# Fitting a minibinder to a helical face of a Digenea TPR protein

The surface this binder covers is built mostly from helices, with exposed leucines, isoleucines and phenylalanines lying among aspartates and lysines. It belongs to a TPR_REGION domain-containing protein from Digenea, and the sequence shown may be just one domain of that protein. The binder has 74 residues and lays its second and third helices across this face.

Target sequence: RAAFYQNRAAAKENQRQYESAIEDCSLALSLTPHYLKALNRRAHLYEKLKKWDECLLDMTACCIFEKFKNADNIVFMDQVLKTIGQLKAQEERSKLLHELPSASFIRNYLR

Starting binder sequence: SRKEEIKKQQKEFIKKTKEKLKELKKEGKSKDEILEVAIKELAKGQKEFVVLVPSPSELHGFMPDFADAVEDVL

A model of the two together, with the target as the first chain:
Amino acid sequence: RAAFYQNRAAAKENQRQYESAIEDCSLALSLTPHYLKALNRRAHLYEKLKKWDECLLDMTACCIFEKFKNADNIVFMDQVLKTIGQLKAQEERSKLLHELPSASFIRNYLR
Amino acid sequence: SRKEEIKKQQKEFIKKTKEKLKELKKEGKSKDEILEVAIKELAKGQKEFVVLVPSPSELHGFMPDFADAVEDVL
């Protein structure tokens, strides 16, 4: 039952077993793909692990399923996007210090 | 202006995504399959646009327009 795995993920999250909690959220989602509670939990677990792309994908799913009516999730998605943008800027600065930026990276930003 | 150019790019993104989703519907894909593609495309687009705006809040007008485009296909 999907709720069982989601509840076990909550217990594992409280014990700071983030990777194991993510596995249980994923099991819940394999049974119930639109399970908002499990998606929300997995997004926050990915945040704890600083896996921002995975975090964004799960939170984007939440927002679409909620038809963008949950302001708390929109605010969280904004924070994740801000972090991703800051990391991209840091990555570009680091490349300039050690090597020239790649042509594909520059083309993507200009397109 | 820069802001107007970003909004033009956002409208083009929504148009291209809507066309992609319409093709999936023509192929007989389920609503869940179409939603999965919509979610992936939106996450990708948000990452592309977030570096072009002063803050993620500038993307909020884009989100309702995207949601409307998805609803029109479904």

All structures and binding effects described here come from computation rather than measurement. Each variant makes one substitution in the binder and is compared with the baseline, the best design up to that point.

## Helix 1, away from the target

Which direction does predicted binding move with F13Y? Upward. Binder position 13 makes no steady contact with the target as either phenylalanine or tyrosine, and the only other change is that binder H60 stops packing against target I74. The added hydroxyl might influence the binder's own fold, but the contacts do not explain the gain. Y13 becomes part of the baseline.

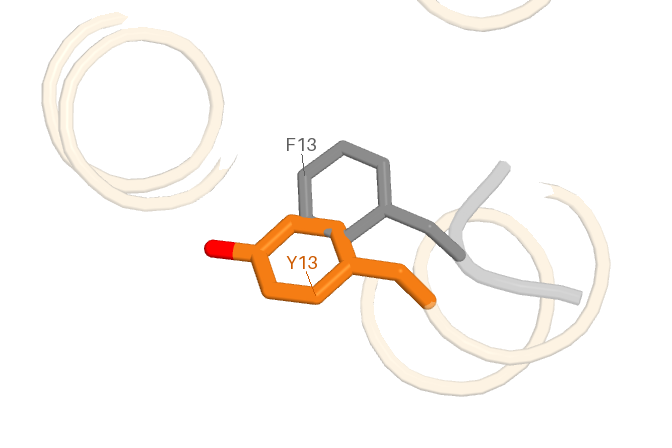
F13Y, with no target residue near enough to draw; close-ups show the old side chain in gray, the new one in orange and target residues in blue. Each close-up shows one of several predicted models, with close polar atoms joined by dashes; the text counts only contacts that most of the models share.

## Where helices 2 and 3 meet target L56, T60 and L81

Does L59Y help or hurt? It hurts badly, in the prediction. Binder L59, on helix 3, only grazes target L81, whereas tyrosine packs against it. Meanwhile binder P56 loses its own contact with L81, and binder K47 loses a backbone hydrogen bond to target K88. The ring may win its contact by unsettling the rest of the interface. The baseline keeps leucine.

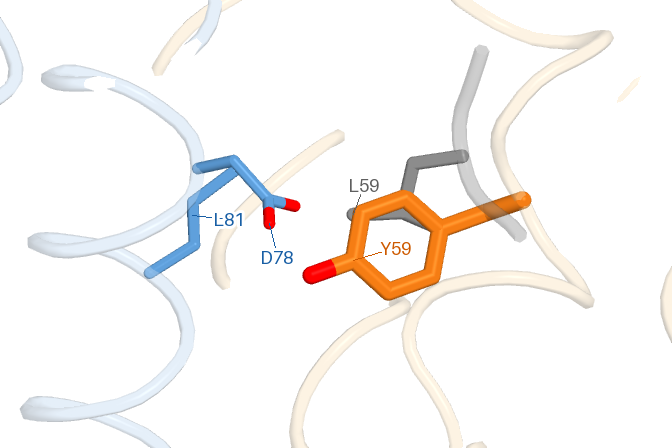
L59Y, shown with target D78 and L81.

How is predicted binding affected by A43R? Very negatively. Binder A43, on helix 2, rests its methyl group against target L56, L57 and T60. With arginine there, the model cannot place the binder reliably, so no new contacts can be described. The likely reason is that the helix lies too close to the target to admit a long side chain, and alanine stays.

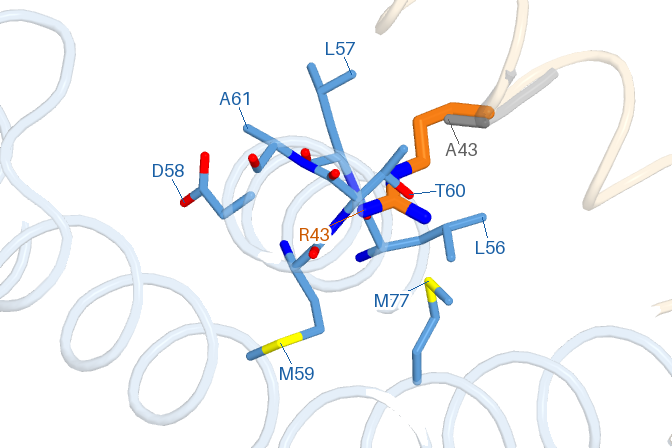
A43R laid onto the baseline's pose, with target residues including L56, L57, T60 and A61.

Which way does K47R move predicted binding? Nowhere; it stays roughly flat. Binder K47, one turn further along helix 2, forms a salt bridge with target D53, packs against L56 and I84, and hydrogen-bonds to K88 through the backbone. Arginine keeps the salt bridge and packs against D53, but gives up the other contacts and brings its positive charge near that of K88. The exchange appears about even, and the baseline retains lysine.

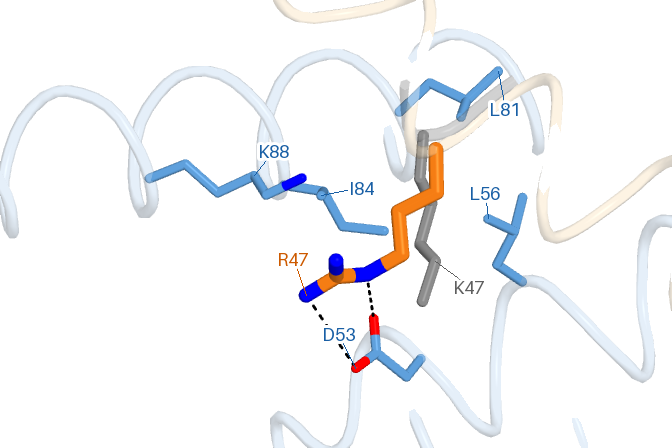
K47R among target D53, L56, L81, I84 and K88.

Does L59D help or hurt? It is predicted to hurt a great deal. Aspartate lacks even leucine's light touch on target L81. Binder V50 gains a contact with target G85, but the hydrogen bonds from binder Q46 to target T60 and from binder H60 to target D78 disappear. Since tyrosine also fares poorly, leucine's shape and nonpolar character may both matter for holding nearby residues in place. It remains in the baseline.

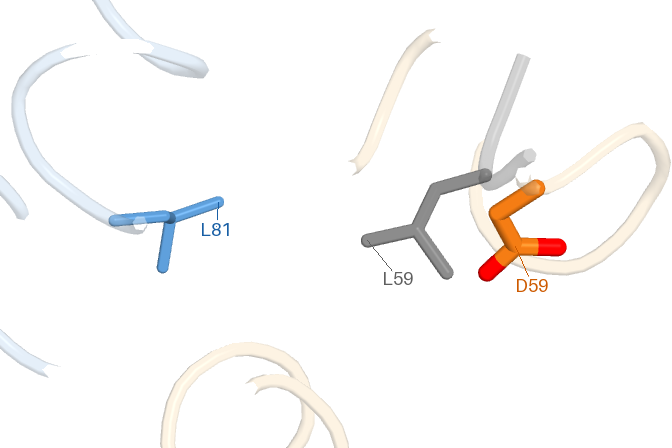
L59D beside target L81.

## Around target K88 and F68

How is predicted binding affected by E48D? It isn't, really. Binder E48, on helix 2, only brushes target K88, and the shorter aspartate does the same with the same charge. Binder K40 picks up a contact with target L57, to no evident benefit. A mild change at the margin seems to matter little, and it is not carried forward.

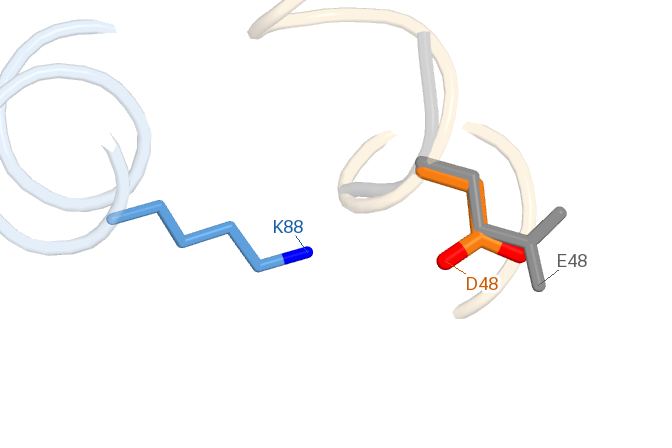
E48D next to target K88.

In which direction does M63K take predicted binding? Neither up nor down to speak of. Binder M63, on helix 3, packs against target F68 and M77. Lysine's long carbon chain preserves both contacts, and its amino group adds a salt bridge to target D78. The cost of drawing those charges out of water may cancel what their pairing earns. The baseline is unchanged.

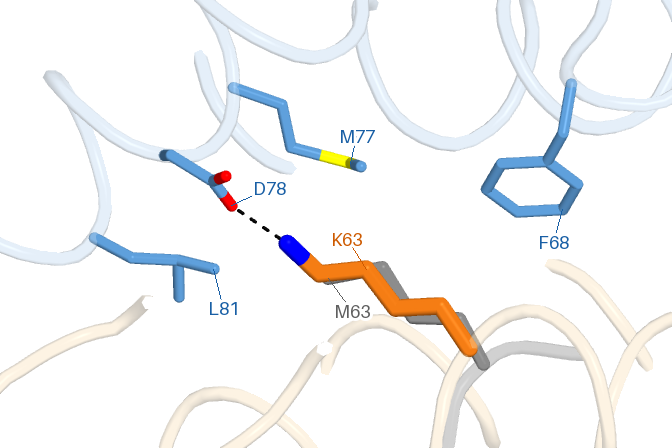
M63K with target F68, M77, D78 and L81.

Does K47F help or hurt? The prediction is that it hurts severely. Phenylalanine packs against target D53, L56, I84 and K88 and keeps the backbone hydrogen bond, but it cannot form lysine's salt bridge. Binder A43 also loses contact with target L56. A broad, rigid ring may crowd a spot where flexible lysine and arginine can adjust, while covering D53 without offering it a partner. Lysine stays.

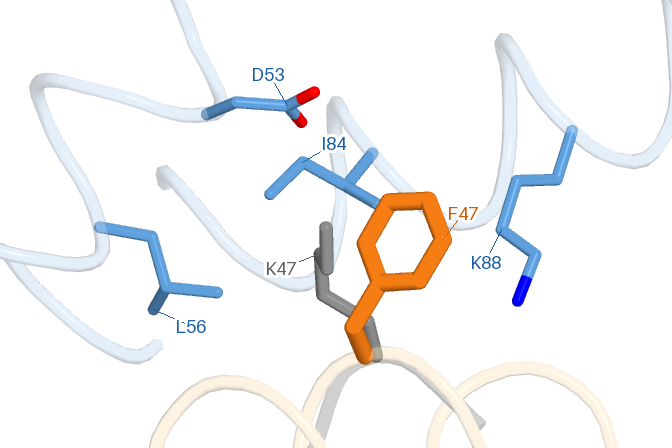
K47F against target D53, L56, I84 and K88.

What does V50W do to predicted binding? It lowers it sharply. Binder V50, on helix 2, sits against target L81, and tryptophan extends that reach to K82 and G85. Binder Q46 also gains contact with target M77. However, binder V51 and P56 lose their packing against target K88 and L81 respectively, and binder K47 loses its backbone hydrogen bond. The large ring probably displaces its neighbors, and the baseline keeps valine.

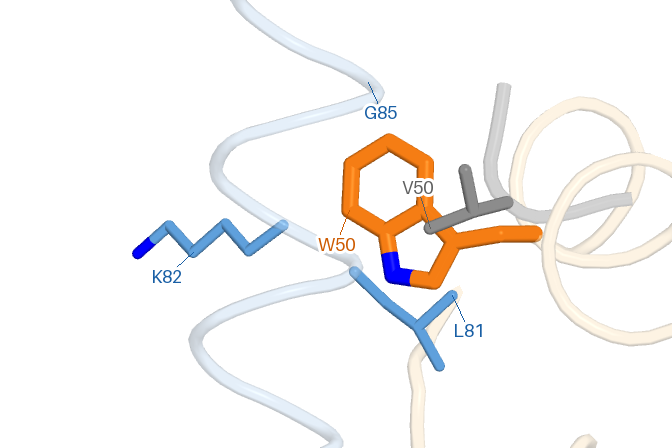
W50, from V50W, with target L81, K82 and G85.

Which direction does predicted binding move with K47V? It holds about level. Valine packs against target I84 and K88, giving up the salt bridge to D53, the contact with L56 and the backbone hydrogen bond. The salt bridge therefore looks dispensable, and its loss alone is unlikely to explain the phenylalanine result. Shape seems to count for more than charge here. K47 remains in the baseline.

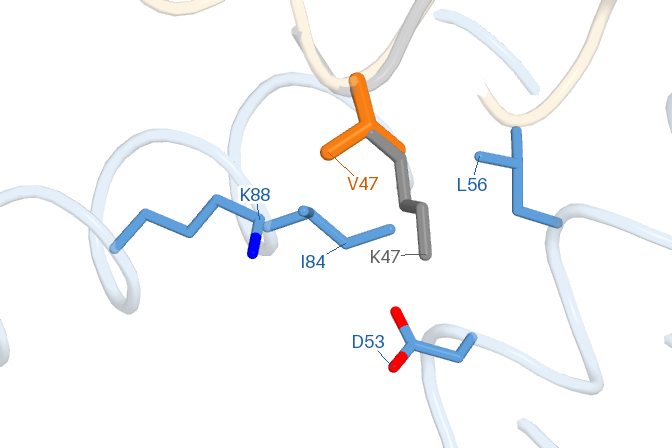
K47V with target D53, L56, I84 and K88.

## From target L57 to K67

Does A43I help or hurt? It hurts greatly, according to the model. Isoleucine might seem a natural partner for target L56 and L57, which binder A43 touches along with T60, yet this variant yields no trustworthy arrangement of the complex. A nonpolar side chain does as poorly as charged arginine, which points to lack of room as the shared problem. Alanine is retained.

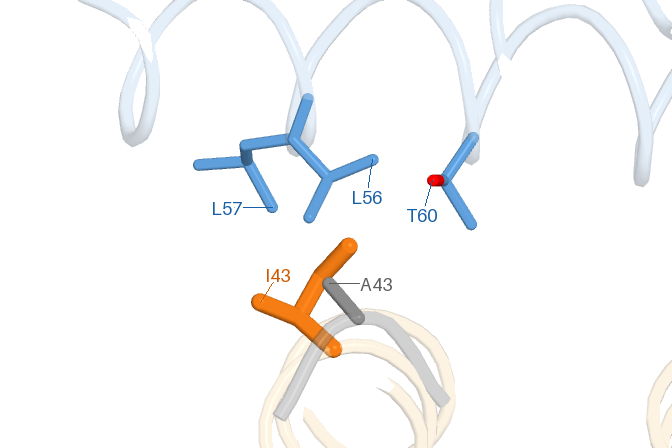
A43I beside target L56, L57 and T60.

How is predicted binding affected by A67L? Positively. Binder A67, on helix 3, touches target F68 in a loop. Leucine keeps that contact and also reaches target K67, while binder K40 gains a contact with target L57. The K40 contact also appears with E48D without benefit, so leucine's wider coverage of the loop is the likelier explanation. L67 joins Y13 in the baseline.

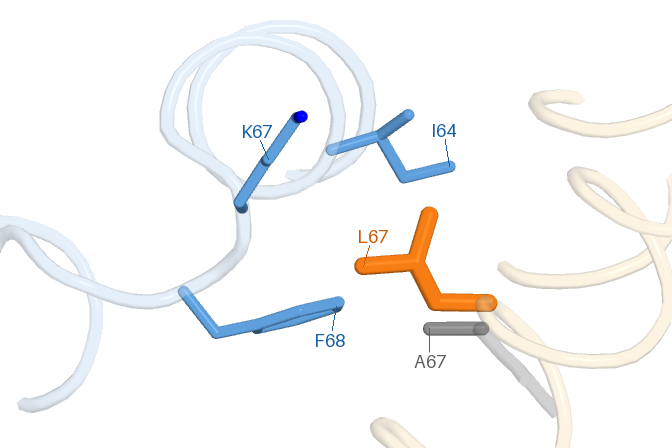
A67L with target I64, K67 and F68.

## Helices 2 and 3 around target L81, F68 and F65

Which way does predicted binding go with L59K? Steeply downward. Lysine makes no steady target contact where leucine grazes target L81. Binder P56 comes away from target D78 and L81, and binder K40 from target L57. An aromatic, an acid and a base all do much worse here, suggesting that L59 supports the local packing despite touching the target so lightly. It stays in the baseline.

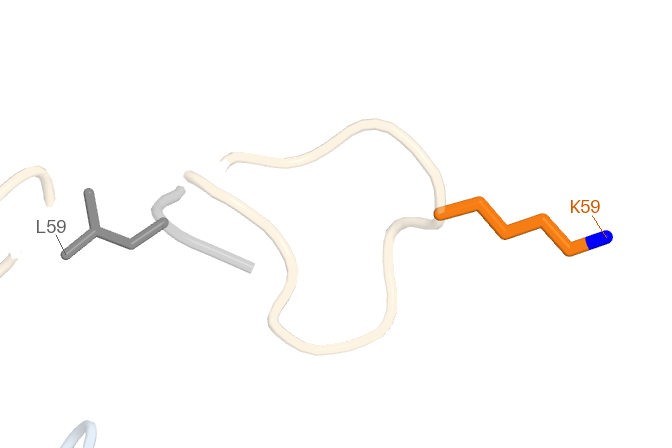
L59K, with the old binder laid onto the new pose and no target residue near enough to draw.

Does L42G help or hurt? Neither, as far as the prediction goes. Binder L42, on helix 2, packs against target T60 and I64, while glycine only skims T60. Binder I39, M63 and L67 lose contacts with target T60, M77 and F68 respectively. In return, binder D32 hydrogen-bonds to target H34 and binder Q46 packs against target M77. These gains may compensate, though the contacts do not really explain why removing a whole side chain costs so little. The baseline keeps leucine.

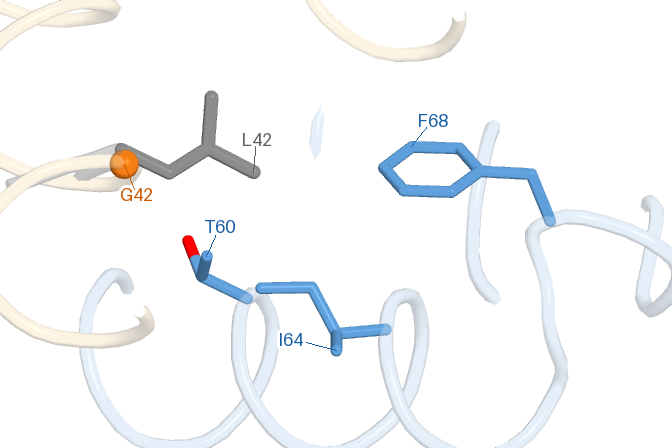
L42G with target T60, I64 and F68.

How is predicted binding affected by M63Q? Very positively. Glutamine keeps methionine's contact with target F68 but leaves M77. Binder Q46 now packs against M77, binder L42 reaches F68, and binder D32 hydrogen-bonds to target H34. Binder K40 and L67 lose their contacts with target L57 and F68 respectively.

A neutral polar side chain may let the neighbors settle better, without the cost of lysine's charge. That explanation is tentative, since the Q46 and D32 contacts also appear with L42G, which brings no gain. Q63 enters the baseline.

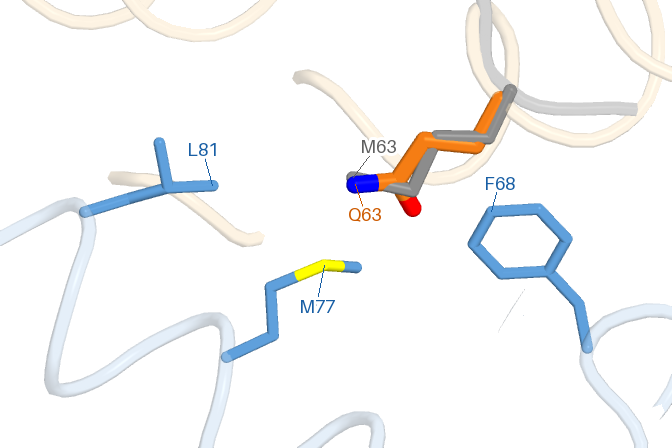
M63Q with target F68, M77 and L81.

Which direction does predicted binding move with L35M? It hardly moves. Binder L35, on helix 2, packs against target F65, and the longer, more flexible methionine touches I64 as well. Both nonpolar side chains seem to serve this patch about equally, so the baseline keeps leucine.

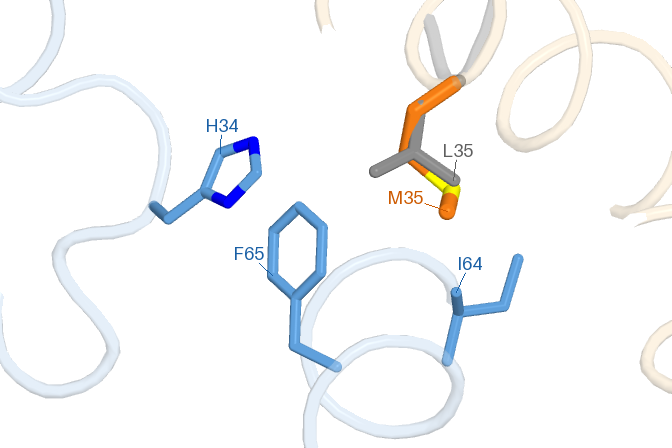
L35M with target H34, I64 and F65.

## The whole interface

The best design carries F13Y + M63Q + A67L. Its predicted binding is far better than that of the starting binder, and its interface is modelled with confidence.

Final binder sequence: SRKEEIKKQQKEYIKKTKEKLKELKKEGKSKDEILEVAIKELAKGQKEFVVLVPSPSELHGFQPDFLDAVEDVL

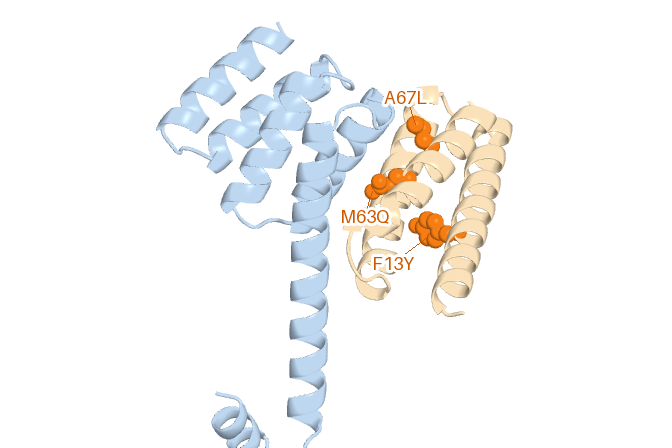
The final complex, with the target in pale blue, the binder in pale orange and the side chains that differ from the start as orange spheres.

The predictions favor a close nonpolar fit along helix 2. Binder L35, I39 and L42 cover the patch formed by target T60, A61, I64, F65 and F68, although position 42 tolerates glycine. Position 43 needs to stay small, like alanine, against target L56, L57 and T60, and position 50 suits a compact valine against L81. Position 47 accepts lysine, arginine or valine.

On helix 3, binder P56 packs against target D78, L81 and K82, with leucine favored at nearby position 59. The loop holding target K67 and F68 is best served by neutral glutamine at binder position 63 and leucine at 67. Away from the interface, tyrosine is preferred to phenylalanine at position 13.

Polar pairs complete the modelled interface: binder D32 with target H34, Q46 with T60, K47 with D53, H60 with D78, and E71 with K67. Adding another salt bridge or contact does not by itself improve predicted binding. The changes to avoid are bulk at binder position 43, large rings at 47, 50 and 59, and either charge at 59.